Scientist: The target is a type 1 pilus tip component from Gammaproteobacteria, possibly a single domain of it: MRIQELVAHWEKANKGERTRQQFSINLPMKEAAQVLALKEMYPDCTEEQILTDLLCFALNELSQSFPYEAGQEVTTDECGDPIYEDAGLTPKFIRLAQKYRHTLESQRVGEPN

The starting binder is a nanobody: QVQLVESGGGLVQAGGSLRLSCAASESIENLFSMGWFRQAPGPEREFVATIFIFNGRAYYRNSVKGRFTISRDNAKNTVYLQMNNMKPEDTAVYYCAAAREYSGWGSDHFDYWGQGTQVTVSS

Co-folded model of the target and the binder:
């Protein structure tokens, strides 16, 4: 994905639902400086939007990067070609991410933490 | 209950392209996977492609890899199959399928099915 595609995304305000759980971090010096530079270059974007979009992009790239590992043949398809499940980390990551998404959704709005 | 509606089938010349669409009646974000199967004259549906809805990772039967691309648009609750460089052996009824849990790519692992759309490739 090119940076121009990411910047075009910033023109569409992200109005999606957000978790009540906060993540507090102190960024390394180089990364913090780059975030501040982006904030100055794109003043209509909030710092939260910049960080959120960069993290979403990085997590999507990470989730695509787990090696495919052919597992057991899990079915006889209708035409005889074997279908192998992905036995790598992709389905495990997705199951865990969905588990925590449900947890976070159940703890939103009006729920004390 | 998720209802799936395919569209975009039709007649195409060999070497041509078609794009199939599968619209879901509810948010696809609650599904683990969606996929495409096809049935030529004969008893069984054959796996074509599948996509994990969460992250868009896609898998293909070998005979279509490089020619077909599965994708999703969560905002439209729609999954697509872009079919390029089509061949007469691609002629079939194409079915959209969806699953709430991952247990494999066989047709018996999918919970919801569309009505099918005919794709015909003339030589």
């Amino acid at each position: 994905m090119r940076i121009q595609e990411l910047v075009a995304h910033w023109e569409k305000a992200n109005k999606g639902e957000r978790t009540r759980q906060q993540f507090s971090i102190n960024l390394p010096m180089k990364e913090a400086a780059q975030v501040l530079a982006l904030k100055e270059m794109y003043p209509d974007c909030t710092e939260e939007q910049i960080l959120t979009d960069l993290l979403c992009f990085a997590l999507n790239e990470l989730s695509q990067s787990f090696p495919y590992e052919a597992g057991q043949e899990v079915t006889t398809d209708e035409c005889g070609d074997p279908i192998y499940e992905d036995a790598g980390l992709t389905p495990k990551f997705i199951r865990l991410a969905q588990k925590y998404r449900h947890t976070l959704e159940s703890q939103r709005v009006g729920e004390p933490n | 209950q998720v209802q799936l509606v395919e569209s975009g089938g039709g007649l195409v010349q060999a070497g041509g392209s078609l794009r199939l669409s599968c619209a879901a009646s509810e948010s696809i974000e609650n599904l683990f996977s969606m996929g495409w199967f096809r049935q030529a004259p004969g008893p069984e549906r054959e796996f074509v492609a599948t996509i994990f809805i969460f992250n868009g990772r896609a898998y293909y039967r070998n005979s279509v890899k490089g020619r077909f691309t599965i994708s999703r648009d969560n905002a439209k609750n729609t999954v697509y199959l872009q079919m390029n460089n089509m061949k007469p052996e691609d002629t079939a009824v194409y079915y959209c399928a969806a699953a709430r849990e991952y247990s494999g790519w066989g047709s018996d692992h999918f919970d919801y099915w569309g009505q099918g759309t005919q794709v015909t490739v003339s030589s």

Where do they meet?

Colleague: The site combines a helical face of the target, including Pro91, Ile94, Gln98 and Arg101, with an acidic loop region running roughly from Phe66 to Asp86. The nanobody's CDR1 and CDR2 cover the helical face, while its framework and CDR3 reach the loops. Numbering is sequential along each chain, not by an antibody scheme. All structures and binding effects here are computed, not measured.

Scientist: What does the first trial show, with glutamate in place of Asp108 in CDR3?

Colleague: Predicted binding is essentially unchanged. Neither acid makes a lasting contact with the target, so the starting sequence remains the working design.

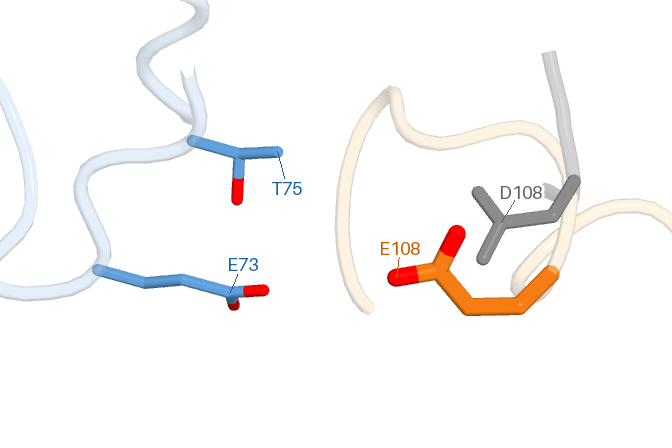
Glutamate in place of Asp108 near target Glu73 and Thr75, with the old side chain gray, the new one orange and target residues blue. The close-ups each come from a single predicted structure, whose polar contacts are dashed; a bond that most other predictions lack is treated as absent in the text.

Scientist: And phenylalanine in place of Trp105, with proline in place of Ser107?

Colleague: The pair comes out level in the prediction and is not kept. The smaller ring still lies against target Tyr84 and Glu85 but leaves Ile83, and proline gives up serine's hydrogen bond to target Glu78. Those lost contacts appear dispensable.

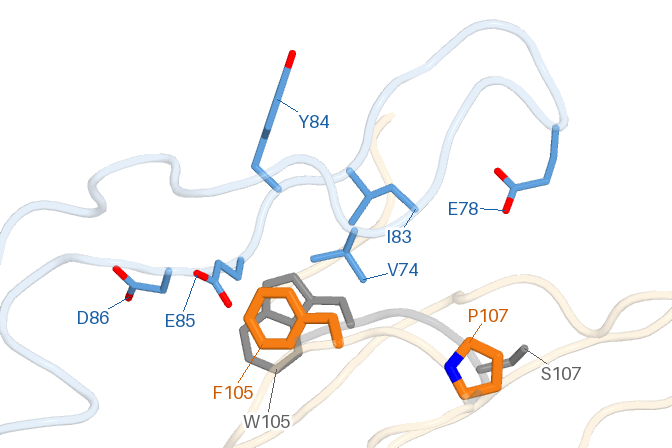
Phenylalanine in place of Trp105 and proline in place of Ser107, with target Glu78, Ile83, Tyr84 and Glu85.

Scientist: What about valine in place of Phe52, in CDR2?

Colleague: That is predicted to impair binding and is dropped. Phenylalanine rests on target Thr90 and Ile94, whereas the valine variant cannot be placed reliably. A short side chain that branches close to the backbone may fill this space poorly.

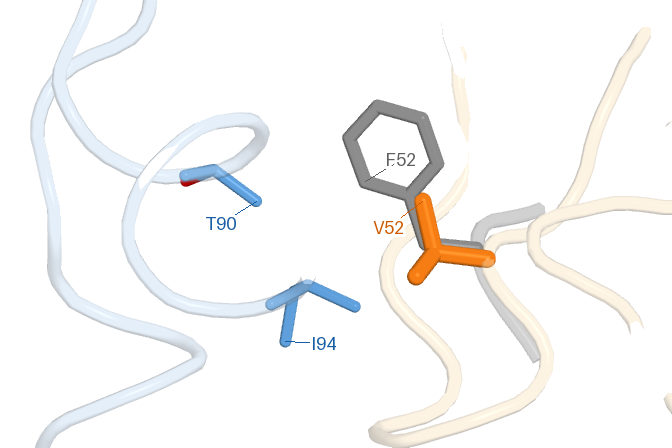
Valine in place of Phe52, with target Thr90 and Ile94.

Scientist: How does serine in place of Asn55, in the same loop, fare?

Colleague: The calculation has no real preference, so asparagine stays. Asparagine hydrogen-bonds to the side chain and backbone of target Ser63 and touches Ile94. Serine loses these but retains the bond from its own backbone to target Gln64, while binder Phe32 gains contact with target Gln98.

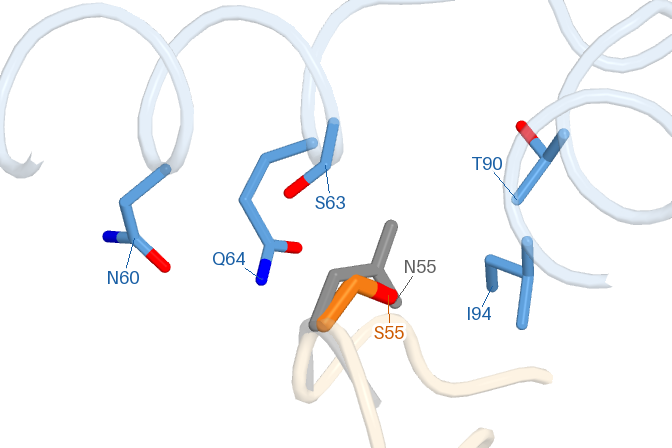
Serine in place of Asn55, with target Ser63, Gln64 and Ile94.

Scientist: And leucine in place of Asn55?

Colleague: Leucine is disfavored by the calculation and not adopted. No dependable arrangement of the complex emerges. Since serine is tolerated, losing asparagine's hydrogen bonds is unlikely to be the whole cause. A bulkier, nonpolar group may fit badly beside target Ser63 and Gln64.

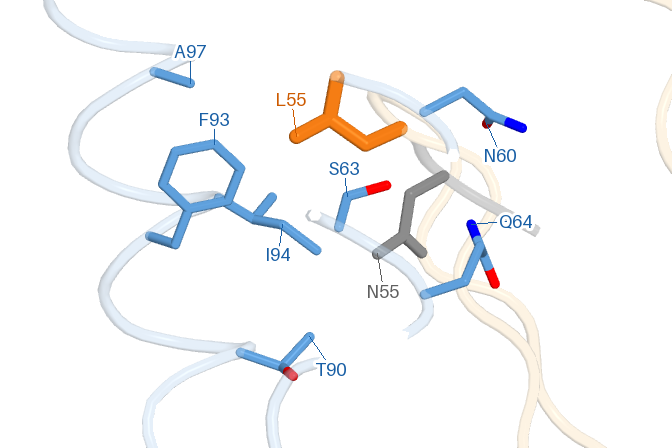
Leucine in place of Asn55, with target Asn60, Ser63, Gln64 and Ile94.

Scientist: Suppose we have leucine in place of Phe54, glutamine in place of Arg57 and arginine in place of Trp105?

Colleague: That set comes out far behind in the prediction and is discarded. In the working design, Phe54 covers target Ile94, Ala97 and Gln98, Arg57 hydrogen-bonds to target Thr90 and the Phe66 backbone, and Trp105 lies along the acidic loop. The variant's placement is uncertain, and no single substitution can be blamed.

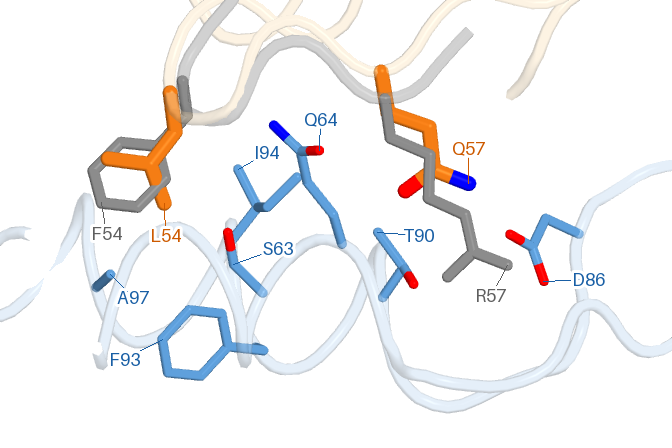
Glutamine in place of Arg57 and leucine in place of Phe54, with target Thr90, Ile94 and Ala97.

Scientist: What about tryptophan in place of Leu31, glutamate in place of Tyr102 and aspartate in place of Ser103?

Colleague: Together they are expected to make little difference, and none is kept. Binder residue 31 only grazes target Gln98 either way, and residue 103 has no stable partner. Glutamate gives up tyrosine's contacts with target Asp86 and Pro91 but forms a salt bridge with Arg95, which may compensate.

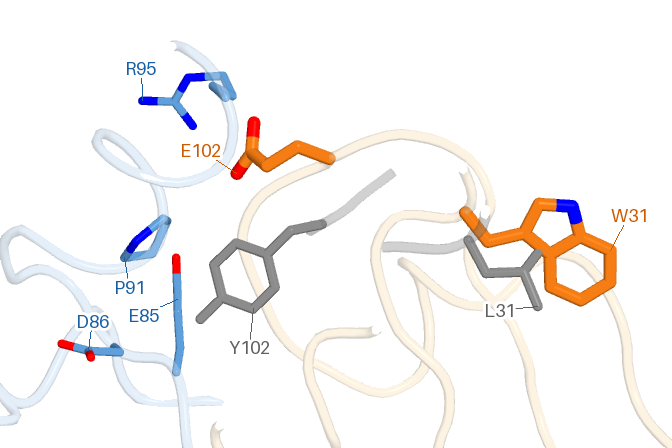
Glutamate in place of Tyr102 and tryptophan in place of Leu31, with target Asp86, Pro91 and Arg95.

Scientist: And isoleucine in place of Phe32, leucine in place of Phe52 and glutamine in place of Arg57?

Colleague: These are expected to hurt greatly, so the working design stands. The variant has no trustworthy bound position. It removes rings that cover target Pro91 and Ile94, along with arginine's long reach to the target's Phe66 backbone, but the effects cannot be separated.

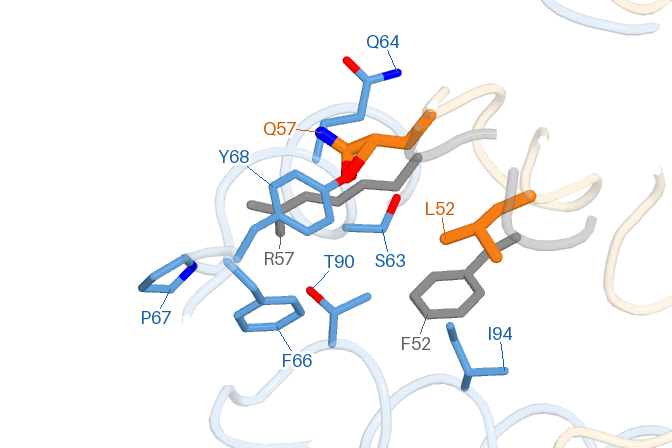
Glutamine in place of Arg57 and leucine in place of Phe52, with target Phe66, Thr90 and Ile94.

Scientist: What happens with tryptophan in place of Ser107?

Colleague: It is predicted to improve binding and enters the working design. Serine's hydrogen bond to target Glu78 disappears, and tryptophan finds no consistent partner at this stage. A backbone hydrogen bond does appear between binder Ser63 and target Asp81, but the contacts do not really explain the gain.

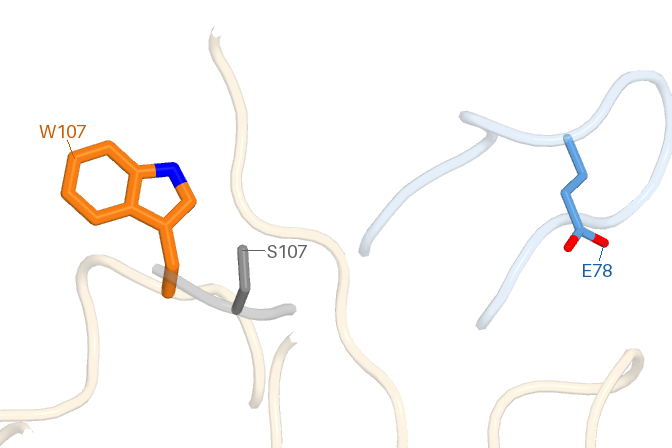
Tryptophan in place of Ser107, with target Glu78.

Scientist: And tryptophan in place of Phe54, in CDR2?

Colleague: This is favored by the calculation and carried forward. The larger ring keeps contact with target Ile94, Ala97 and Gln98 and extends to Arg101. It plausibly buries more of the helix, since a flat ring suits both nonpolar residues and the long stem of arginine. Binder Phe32 also reaches target Gln98, while the new bond to target Asp81 vanishes.

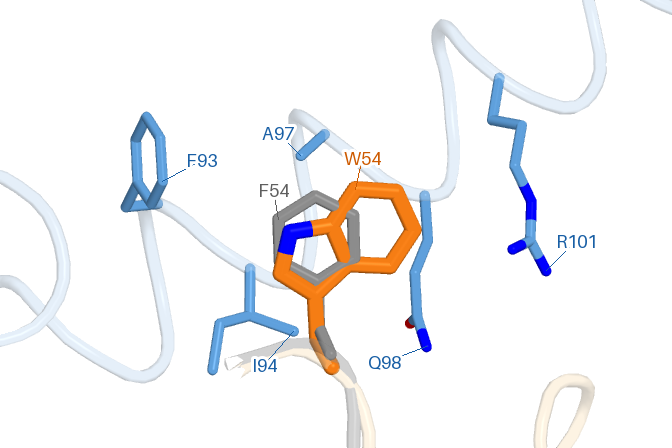
Tryptophan in place of Phe54, with target Ile94, Ala97, Gln98 and Arg101.

Scientist: How about isoleucine in place of Arg57, with histidine in place of Tyr102?

Colleague: The calculation strongly disfavors the pair, which is set aside. The complex is too uncertain to read new contacts. Isoleucine's side chain cannot make arginine's hydrogen bonds to target Phe66 and Thr90, and histidine may not span tyrosine's distance to the target's Asp86 backbone. Either could matter.

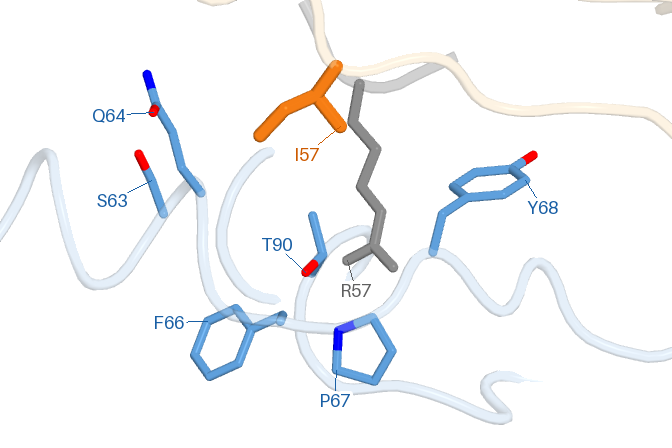
Isoleucine in place of Arg57, with target Phe66, Tyr68 and Thr90.

Scientist: And tyrosine in place of Phe32, with phenylalanine in place of Trp105?

Colleague: They come out ahead in the prediction, and both join the working design. Tyrosine keeps a ring against target Ile94, Arg95 and Gln98 and adds a hydrogen bond to the Pro91 backbone. Trp105 has by now spread to target Tyr68, Val74 and Asp86. Phenylalanine covers just target Tyr84 and Glu85, but bonds to Glu85 through its backbone.

Elsewhere, binder Arg61 gains a salt bridge with target Asp77, while binder Tyr102 loses its hydrogen bonds. Neither substitution is tested alone, so the credit belongs to the pair.

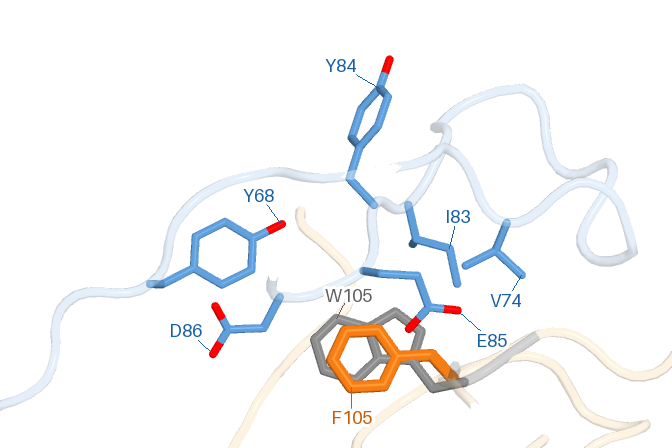
Phenylalanine in place of Trp105, with target Tyr68, Val74, Tyr84 and Glu85.

Scientist: What of aspartate in place of Glu29, lysine in place of Asn30 and leucine in place of Phe52?

Colleague: The combination is expected to help and is carried forward. Aspartate trades glutamate's salt bridge with target Arg101 for a backbone hydrogen bond. Where asparagine only brushes the helix, lysine lies along target Arg101 and forms a salt bridge with Glu105. Leucine makes only faint contact with target Thr90 and Ile94, and binder Tyr32 withdraws from target Arg95 and Gln98.

The new charge pair is a plausible contributor, though it is not isolated. Position 52 evidently can do without a ring in this setting.

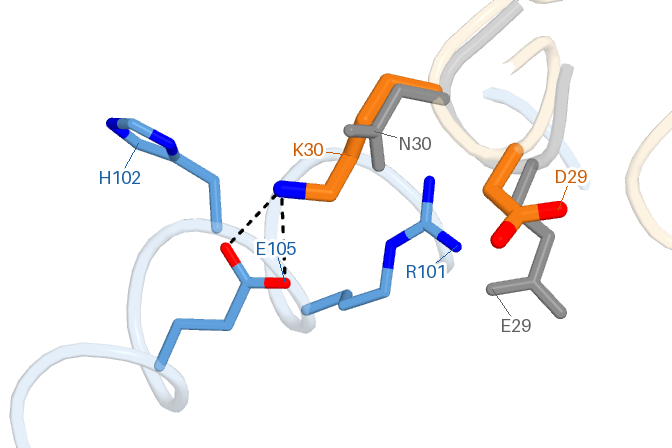
Lysine in place of Asn30 and aspartate in place of Glu29, with target Arg101, His102 and Glu105.

Scientist: What about aspartate in place of Tyr102 and lysine in place of Phe105?

Colleague: They are predicted to impair binding severely and are not retained. The old rings lie against target Pro91 and Arg95, and Tyr84 and Glu85, respectively. Although the new charges look complementary to those patches, no convincing complex results. Charge matching may not make up for losing both flat surfaces.

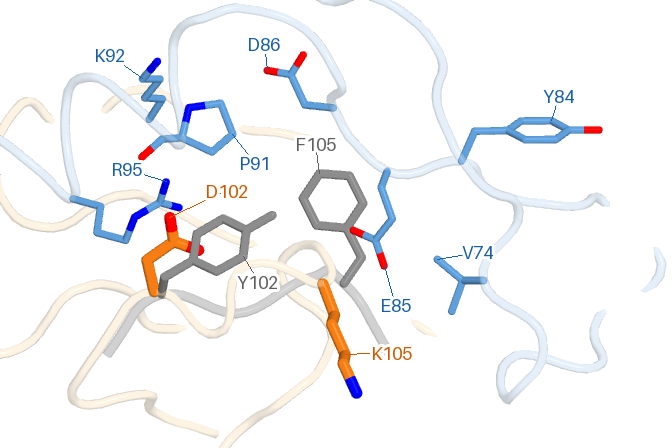
Lysine in place of Phe105 and aspartate in place of Tyr102, overlaid on the earlier design's pose, with target Tyr84, Glu85, Pro91 and Arg95.

Scientist: And lysine in place of Tyr32, histidine in place of Tyr102 and phenylalanine in place of Gly104?

Colleague: This variant falls far behind in the prediction, leaving the working design as it is. Its position on the target is unresolved. It replaces the tyrosines over target Ile94 and Pro91 and adds bulk where glycine just skims target Glu85. Lost packing, crowding or an altered loop could each contribute.

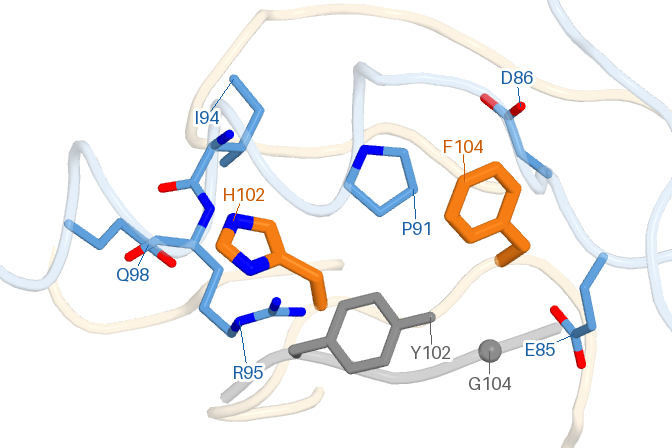
Histidine in place of Tyr102 and phenylalanine in place of Gly104, overlaid on the earlier design's pose, with target Glu85, Pro91 and Arg95.

Scientist: How does asparagine in place of Asp108 do?

Colleague: It is expected neither to help nor to hurt, so aspartate stays. Aspartate now hydrogen-bonds to target Thr76, and asparagine preserves that bond with less packing. The negative charge seems unnecessary.

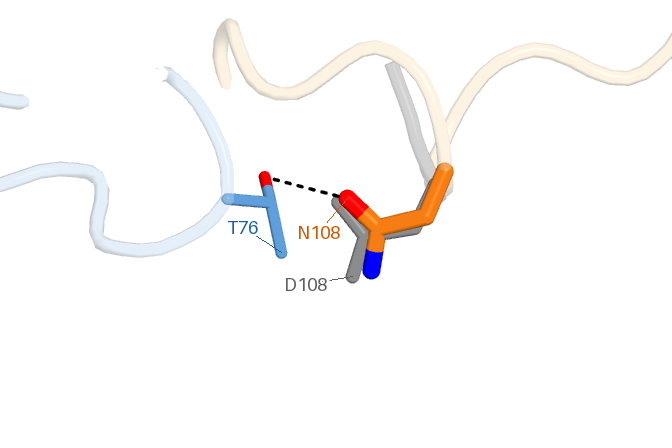
Asparagine in place of Asp108, with target Thr76.

Scientist: And glutamine in place of Asn55?

Colleague: That is heavily disfavored by the calculation and left out. Asparagine nestles against target Ser63 and Gln64, while the glutamine variant has no reliable placement. Glutamine offers the same amide on a longer arm, so, taken with serine and leucine, it suggests a tight space suited to a small polar residue.

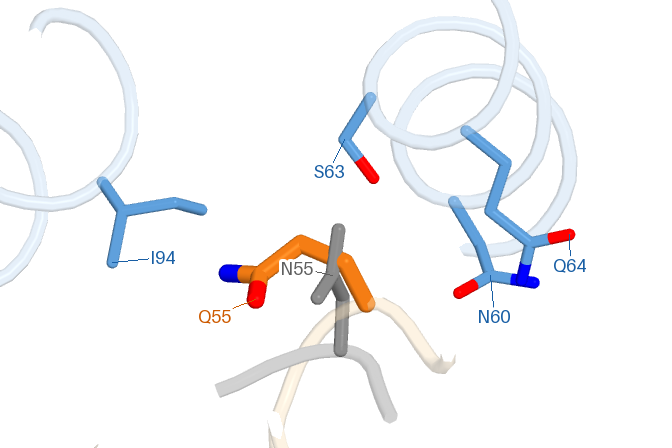
Glutamine in place of Asn55, with target Asn60, Ser63 and Gln64.

Scientist: Which design is best overall, then?

Colleague: The working design, which carries Asp29, Lys30, Tyr32, Leu52, Trp54, Phe105 and Trp107, comes out far ahead of the start in the prediction, with a confidently modelled interface: QVQLVESGGGLVQAGGSLRLSCAASESIDKLYSMGWFRQAPGPEREFVATILIWNGRAYYRNSVKGRFTISRDNAKNTVYLQMNNMKPEDTAVYYCAAAREYSGFGWDHFDYWGQGTQVTVSS

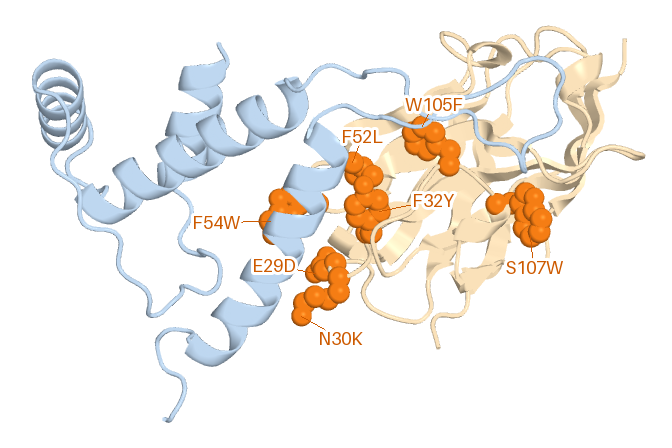
The whole final complex, with the target pale blue, the binder pale orange and side chains that differ from the start as orange spheres.

Scientist: What does this target want from a binder?

Colleague: The predictions favor aromatic cover on the helical face: binder Trp54 across target Ile94 to Arg101, Tyr32 on Ile94, and Tyr102 on Pro91 and Arg95. Along the loops, they favor a ring at binder position 105 against target Tyr84 and Glu85, and tryptophan at 107, which ends up against target Thr76.

Polar contacts surround these rings. Binder Lys30 pairs with target Glu105, Arg61 with Asp77 and Asp81, and Tyr59 with Asp86, though none is tested alone. Binder position 55 should stay small and polar. Arg57 is worth keeping, since every variant lacking it is predicted to bind far worse, albeit always alongside other substitutions.

The predictions argue against valine at binder position 52, leucine or glutamine at 55, and exchanging the rings at 102 and 105 together for charged side chains.